Student: The target is a GIY-YIG domain-containing protein: MNASDCENFGEIGNFLQVIESWRQYENSPVTYFVVLNHSIPRLNGSSDILYIGYTENLGGENGRLWNYRYATEGNGNDFRIREYARRLVERGDSVSLRLCEQPPDGYSSHQYEGNLLKKFREEHWELPPWNSQG

The starting minibinder is: HRRRRRQRIQREALLERIEEAIQVLERAGDPFHRYEIEQLRQIYDYIAYHDDVDDAFLESISRYVAMLLYLLS

Here is the predicted structure of the unmutated complex.
């Protein structure tokens, strides 16, 4: 399952640059991907998707981008994902953010995240590498 | 046979790399790595118990382990 195979996603830029620019984004519900510039091996097949997520609040203070931008050690998942992305960029890769504001018919953004996680696990026998597996 | 000796060397090298990967993830101390550590232990045990796995499987696991470390360390 590659990010380009999923409906209604658009790339909005480099992940680290987008979270830095959080003020430019409206507070809206989205499903999102954190994506590597190339496919990587999974237990079954390959994927370029590093993380599948959802938020009710993309922009604004205490929104999803704000939380990634200002996460510190001890803030759990947000800090970890930002630091993993930073290390990959330092190693010469590109990490992008893709958003879905209009999920397919009958899905909320939260339900679409759940559907994509289920499909990813069915195809690859695991969740994306930066998602909690448990 | 030369092929069996070569595969045994490849298996032993891969088992060492899996152990090293587990140690790296354990030293990070991140509870989100618990599943990956358990998965690597299961893969280790499978390869260590089955001496009849093919070379393509060993190569696939080697690439998976290397990329897992690249993404998580």
């Amino acid at each position: 399952m590659n990010a380009s195979d999923c409906e209604n996603f658009g790339e909005i830029g480099n992940f680290l640059q987008v979270i830095e620019s959080w003020r430019q984004y409206e507070n809206s519900p989205v499903t999102y991907f954190v994506v590597l510039n190339h496919s990587i091996p999974r237990l079954n097949g390959s994927s370029d998707i590093l993380y599948i997520g959802y938020t009710e609040n993309l922009g604004g203070e205490n929104g999803r981008l704000w939380n990634y931008r200002y996460a510190t050690e001890g803030n759990g998942n947000d800090f970890r994902i930002r630091e993993y992305a930073r290390r990959l960029v330092e190693r010469g890769d590109s990490v992008s953010l893709r958003l879905c504001e209009q999920p397919p018919d009958g899905y909320s953004s939260h339900q679409y995240e759940g559907n994509l996680l289920k499909k990813f696990r069915e195809e690859h026998w695991e969740l994306p590498p930066w998602n909690s597996q448990g | 046979h030369r092929r069996r000796r070569r595969q045994r060397i490849q298996r032993e090298a891969l088992l060492e790399r899996i152990e090293e990967a587990i140690q790296v993830l354990e030293r990070a101390g991140d509870p989100f790595h618990r599943y990956e550590i358990e998965q690597l232990r299961q893969i280790y045990d499978y390869i260590a118990y089955h001496d009849d796995v093919d070379d393509a499987f060993l190569e696939s696991i080697s690439r998976y382990v290397a990329m897992l470390l690249y993404l998580l360390s």

Tutor: Every structure and binding outcome here is a computational prediction, not a measurement.

Student: Binder Arg63, in helix 3, only grazes target Pro41. What would you expect Arg63→Pro to do to binding?

Tutor: Probably weaken it greatly, as no reliable complex emerges. Proline lacks the backbone hydrogen that a helix needs, so it likely disrupts helix 3.

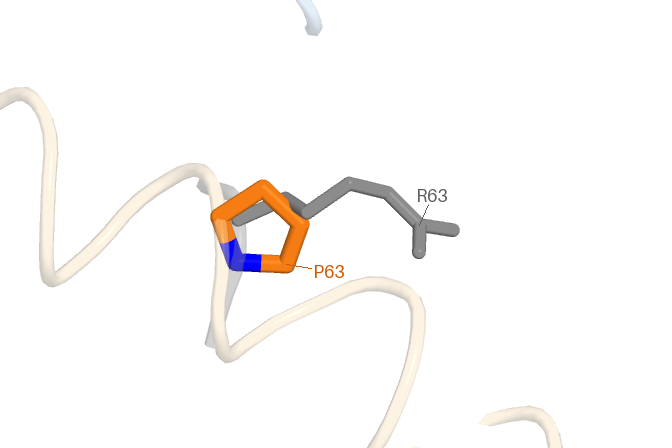
Arg63→Pro is overlaid on the reference pose, with the old side chain gray and the new one orange; target residues, blue in close-ups, are too distant to appear. Throughout, dashed lines are the polar contacts of just the one model drawn; the text follows the consensus of the predictions, so the two can differ.

Student: Binder His33 hydrogen-bonds to target Tyr84, while Tyr64 lies against target Arg42, Leu43 and Glu126, hydrogen-bonding to the last. Is His33→Asp with Arg63→Tyr and Tyr64→Met an upgrade?

Tutor: No, a large predicted downgrade, without a dependable binding mode. Losing Tyr64's ring and hydrogen bond may contribute, though no mutation is isolated.

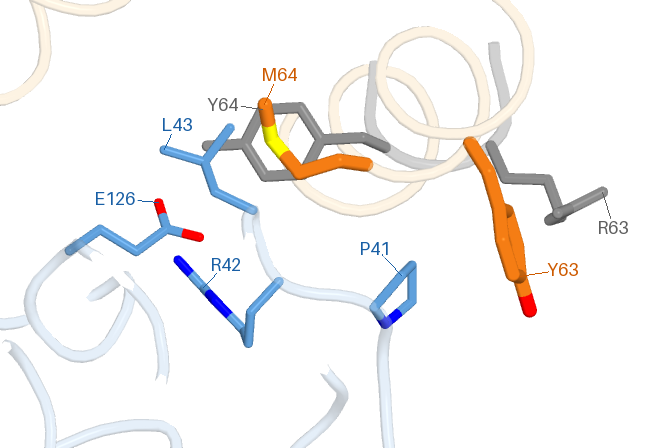
Tyr64→Met and Arg63→Tyr appear with target Pro41, Arg42, Leu43 and Glu126.

Student: Binder Phe32 touches target Arg80 and Ser132, and Tyr35 touches target Gln133. With Phe32→Tyr, Tyr35→Asp and Tyr64→Trp, is binding tighter or looser?

Tutor: Neither; it is predicted to match the reference, our best design so far. Tyr32 meets target Gly76, Asn77 and Arg80, Asp35 hardly reaches Gln133, and binder Asp30 loses its salt bridge to Arg80. Trp64 keeps most of tyrosine's contacts, suggesting that another aromatic hydrogen-bond donor fits there.

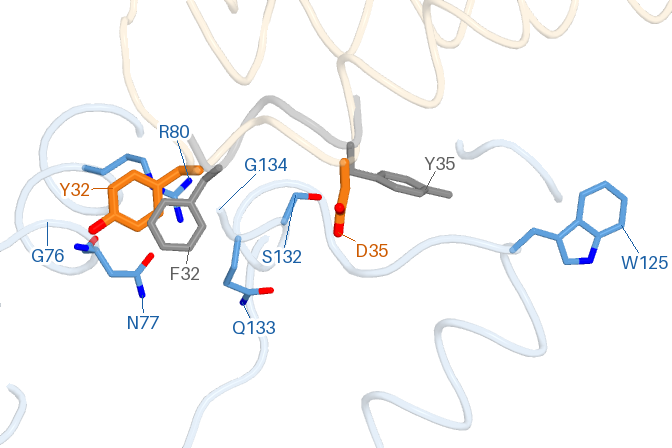
Phe32→Tyr and Tyr35→Asp appear with target Gly76, Asn77, Arg80 and Gln133.

Student: Binder Tyr70 rests on target Leu88 and Arg91 and hydrogen-bonds to Asp93. Leu72 touches target Tyr84, and Asp30 pairs with target Arg80. Tag Asp30→Tyr, Tyr70→Pro and Leu72→Met together: better, worse or tie.

Tutor: Worse by far in the prediction, which cannot place the binder confidently. Proline plausibly distorts the helix end while removing a well-connected ring, and the salt bridge becomes impossible.

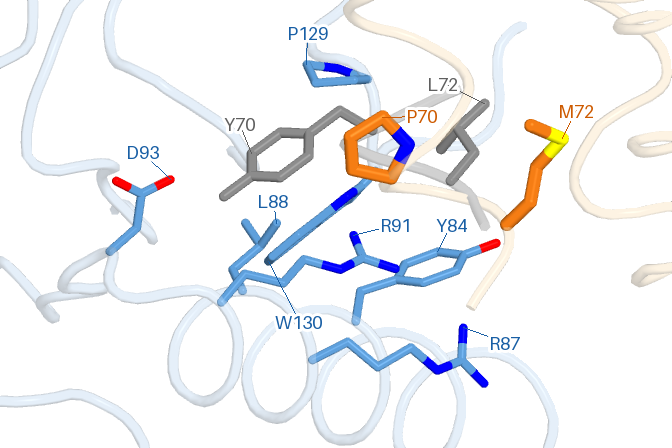
Tyr70→Pro and Leu72→Met are overlaid on the reference pose near target Tyr84, Leu88, Arg91 and Asp93.

Student: Would Tyr64→Ala, Tyr70→Phe and Leu72→Thr, at those same helix 3 contacts, compromise the binder's hold?

Tutor: Yes, likely severely; no convincing complex forms. Alanine and threonine offer less nonpolar surface, and phenylalanine has no hydroxyl for target Asp93. Any of these could matter.

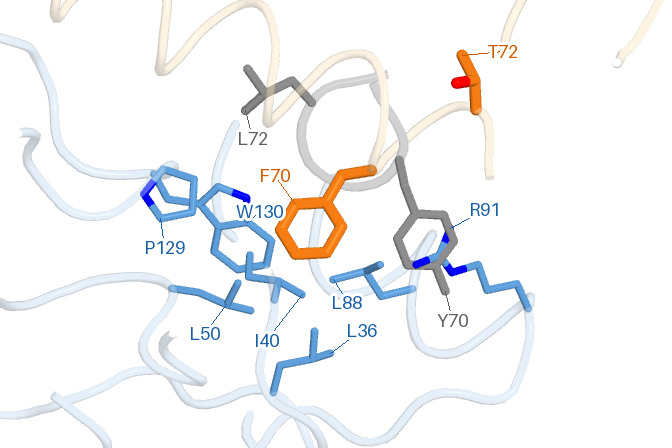
Tyr70→Phe and Leu72→Thr appear with target Leu88, Arg91, Pro129 and Trp130.

Student: Binder Met67, in helix 3, sits against target Ile40 and Pro41. Does Met67→Ala make the binder stick better?

Tutor: Yes, predicted binding improves greatly, and this becomes the reference. Ala67 touches the same residues. Binder Arg63 now settles against target Pro41 and Leu72 against target Pro129, although Leu71 leaves target Leu50. A smaller side chain probably lets the helix seat more comfortably.

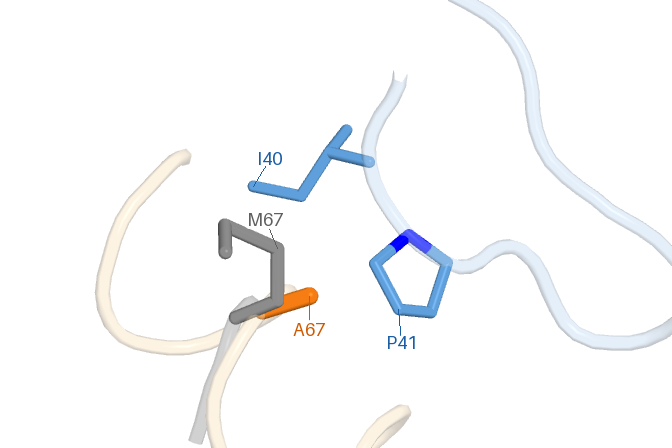
Met67→Ala appears with target Ile40 and Pro41.

Student: Binder His33 bonds to target Tyr84, Tyr35 contacts target Gln133, and Leu72 contacts target Tyr84 and Pro129. What should His33→Met, Tyr35→Leu and Leu72→Lys do to binding?

Tutor: Probably weaken it. Met33 touches Tyr84 without the hydrogen bond, and Leu35 contacts target Gln133 and Gly134. Lys72 keeps leucine's contacts and bonds to Pro129's backbone, but approaches target Arg80. Repulsion between those positive charges may outweigh the gains.

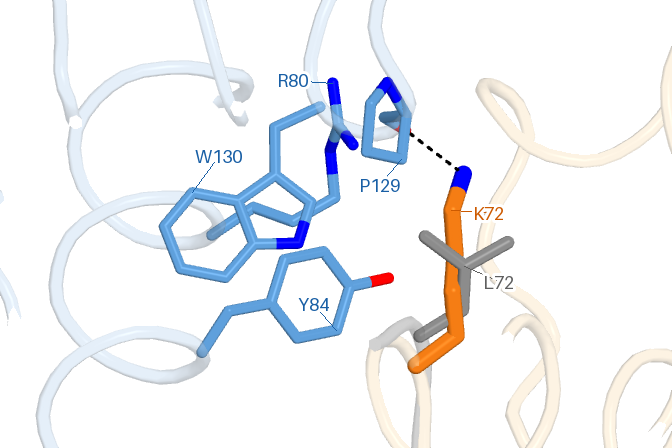
Leu72→Lys appears with target Arg80, Tyr84, Pro129 and Trp130.

Student: In helix 2, binder Glu36 skims target Pro129 and Gln133, while Gln39, like Tyr64, hydrogen-bonds to target Glu126. Is Glu36→Ser with Gln39→Tyr and Tyr64→Lys an upgrade?

Tutor: No, a steep predicted downgrade. Ser36 scarcely reaches Glu126. Tyr39 and Lys64 both contact target Leu43, with lysine bonding to its backbone. Both hydrogen bonds to Glu126 disappear, along with the ring against target Arg42, which may explain the loss.

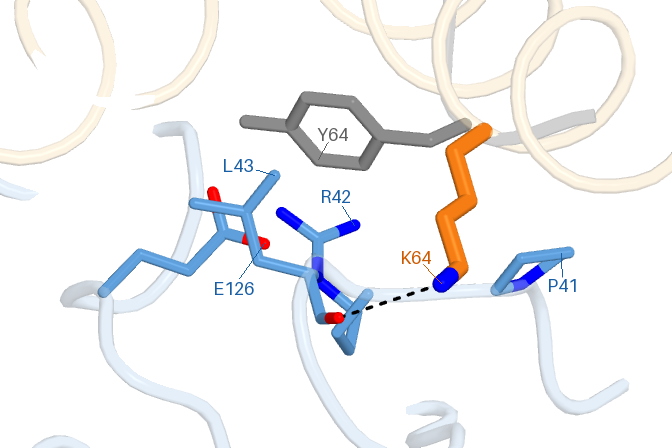
Tyr64→Lys appears with target Pro41, Arg42, Leu43 and Glu126.

Student: Binder Asp30 pairs with target Arg80, Ala67 touches target Ile40 and Pro41, and Tyr70 bonds to target Asp93. Is Asp30→Glu with Ala67→Phe and Tyr70→Trp better, worse or a tie?

Tutor: Much worse, as modelled, with no trustworthy placement. Bulk at 67 probably undoes alanine's advantage, though tryptophan may also fit poorly at 70.

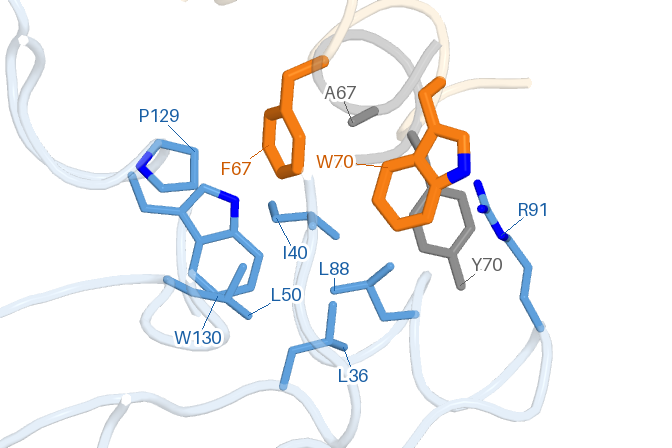
Tyr70→Trp and Ala67→Phe appear with target Ile40, Leu50, Leu88 and Arg91.

Student: Binder Arg63 now leans on target Pro41. Would Arg63→Glu compromise the hold?

Tutor: Unlikely; the predicted hold stays about the same, so the reference stands. Glu63 still meets Pro41, although binder Leu72 loses target Pro129. Charge seems unimportant at 63.

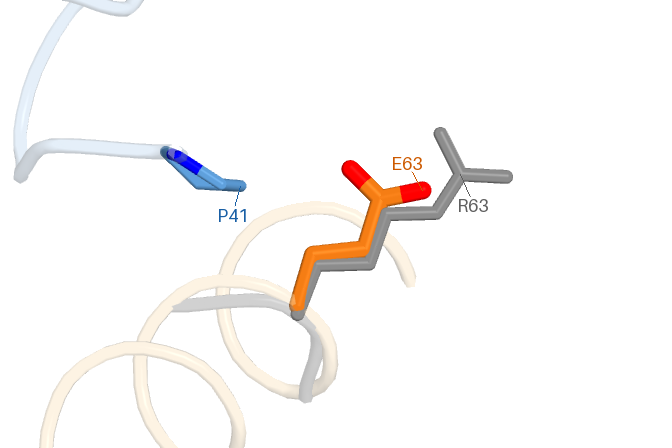
Arg63→Glu appears with target Pro41.

Student: Binder Ser60, in helix 3, has no steady partner, Tyr64 contacts target Arg42, Leu43 and Glu126, and terminal Ser73 makes a backbone hydrogen bond to target Arg91. Do Ser60→His, Tyr64→Trp and Ser73→Thr make it stick better?

Tutor: Yes, predicted binding improves, and all three carry forward. His60 hydrogen-bonds to the backbone of Arg42 and Leu43. Trp64 and Thr73 preserve their predecessors' hydrogen bonds, and binder Leu71 regains target Leu50. Histidine's longer reach toward the target loop is a plausible cause, but it is not tested alone.

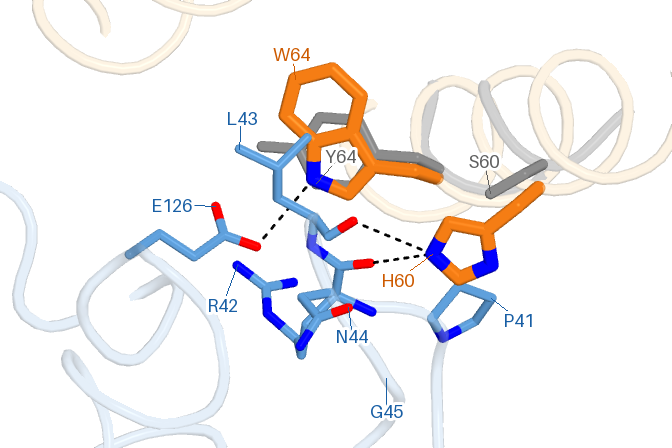
Tyr64→Trp and Ser60→His appear with target Arg42, Leu43, Asn44 and Glu126.

Student: Binder Arg2, in helix 1, makes no lasting contact, His33 now brushes target Tyr84, and Tyr35 brushes target Trp125, Glu126 and Gln133. With Arg2→Phe, His33→Leu and Tyr35→Asp, is binding tighter or looser?

Tutor: Tighter, by prediction, making this the reference. Phe2 and Leu33 add no contacts, but Asp35 nestles against Gln133 and bonds to target Gly134's backbone. Binder Gln39 bonds to Glu126, while binder Glu36 comes near that like charge. A short hydrogen-bond acceptor may suit the target's tail, though Asp35 lacks this bond in the earlier tied design, so context seems to matter.

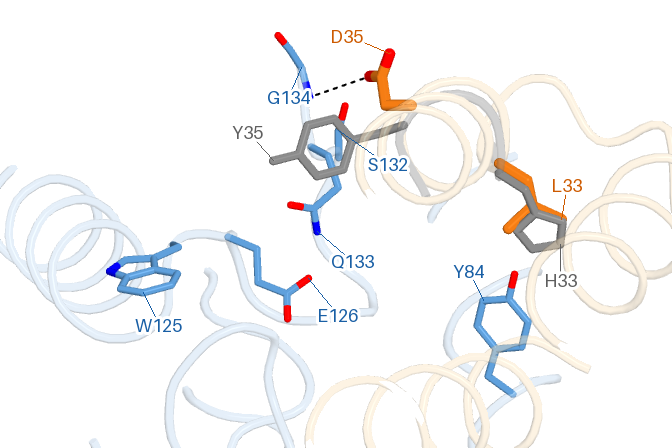
Tyr35→Asp and His33→Leu appear with target Tyr84, Gln133 and Gly134.

Student: Binder Ile61 grazes target Leu43, Arg63 touches target Pro41, and Thr73 makes backbone hydrogen bonds to target Arg87 and Arg91. What would Ile61→Thr, Arg63→Gln and Thr73→Arg do to binding?

Tutor: Probably weaken it sharply. Gln63 keeps Pro41, but Thr61 has no steady contact, and Arg73 loses Arg87 while placing positive charge beside Arg91. Repulsion is a likely factor, and threonine may also destabilize helix 3.

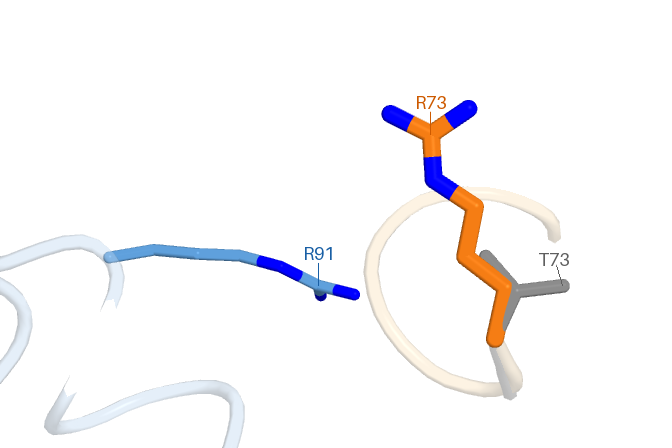
Thr73→Arg appears with target Arg91.

Student: Binder Leu71 nests among target Ile40, Leu50 and Pro129, with a backbone hydrogen bond to Trp130. Is Leu71→Pro an upgrade?

Tutor: No, a major computed downgrade. Pro71 keeps that bond and touches Ile40, Pro129 and Trp130, but misses Leu50. Binder Phe32 also loses target Trp130 and Asn131. Proline probably fills the pocket poorly and shifts how the binder sits.

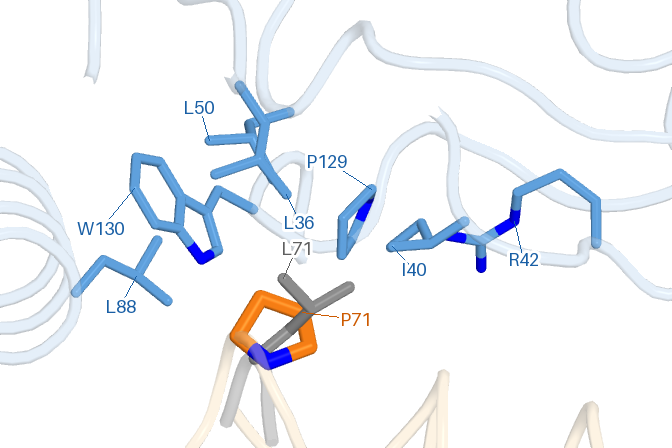
Leu71→Pro appears with target Ile40, Leu50, Pro129 and Trp130.

Student: Binder Glu12 and Ala28, in helix 1, lack steady target contacts, while Arg63 touches target Pro41. Tag Glu12→Arg, Ala28→Glu and Arg63→Glu together: better, worse or tie.

Tutor: A predicted tie, so none is kept. Arg12 and Glu28 find no partners, and Glu63 retains Pro41. The interface apparently changes little.

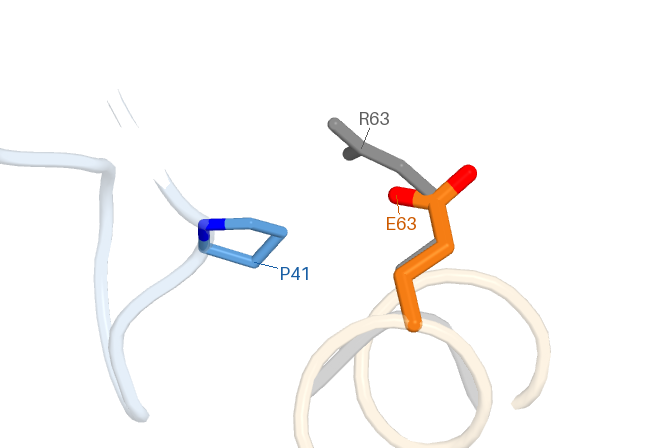
Arg63→Glu is shown beside target Pro41.

Student: Binder Glu36 sits near target Glu126, Arg63 against target Pro41, and Leu71 in its nonpolar pocket. Would Glu36→Arg, Arg63→Val and Leu71→Phe compromise the hold?

Tutor: Unlikely; the modelled hold is similar, and the reference stays. Arg36 forms a salt bridge with Glu126 and bonds to target Gln133, Val63 keeps Pro41, and Phe71 adds target Arg42 to leucine's contacts. However, binder Gln39 loses its bond to Glu126, so gains and losses may cancel.

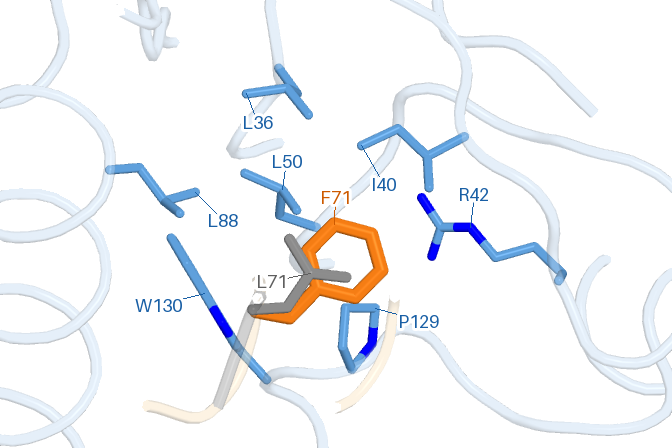
Leu71→Phe appears with target Ile40, Arg42, Leu50 and Pro129.

Student: Binder Glu36 and Gln39 both face target Glu126, and Leu72 rests on target Tyr84. Do Glu36→Gln, Gln39→Leu and Leu72→Pro make it stick better?

Tutor: No, predicted binding is far worse. Gln36 hardly meets Glu126, and Leu39 trades a hydrogen bond for contact with target Leu43. Pro72 touches target Tyr84, Arg87 and Leu88, yet the backbone bonds from binder Leu71 to target Trp130 and from Thr73 to target Arg91 vanish. Proline likely deforms the helix end.

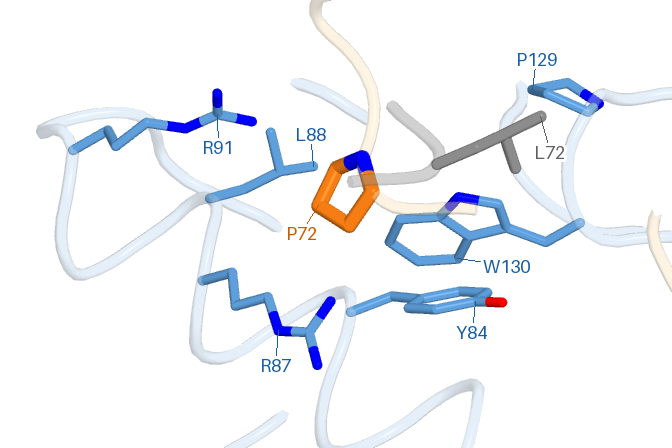
Leu72→Pro appears with target Tyr84, Arg87, Leu88, Arg91 and Trp130.

Student: Which design is best overall?

Tutor: The one carrying Arg2→Phe, His33→Leu, Tyr35→Asp, Ser60→His, Tyr64→Trp, Met67→Ala and Ser73→Thr. It has a confidently modelled interface and is predicted to bind far better than the start.

Its sequence is: HFRRRRQRIQREALLERIEEAIQVLERAGDPFLRDEIEQLRQIYDYIAYHDDVDDAFLEHISRWVAALLYLLT

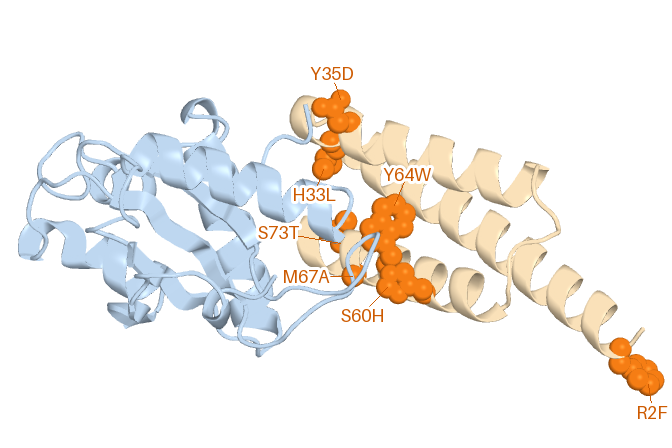
The final complex shows the target pale blue and the binder pale orange, with side chains that differ from the start as orange spheres.

Student: What does this target want from a binder?

Tutor: The predictions favor an intact helix 3 with a small residue at 67, facing target Pro41; alanine there is the only gain traced to a single mutation. Around it, they favor histidine at 60 to reach the target loop's backbone, tyrosine or tryptophan at 64 to cover target Arg42 and Leu43 and bond to Glu126, tyrosine at 70 for target Leu88, Arg91 and Asp93, and substantial nonpolar side chains at 71 and 72.

On helix 2, they favor an aromatic at 32 and hydrogen-bonding side chains such as Asp35 and Gln39. Position 63 tolerates either charge.

They disfavor proline in helix 3, bulk at 67, and positive charge at 72 or 73 beside the target's arginines. Most of these preferences come from combined mutations, so they remain inferences.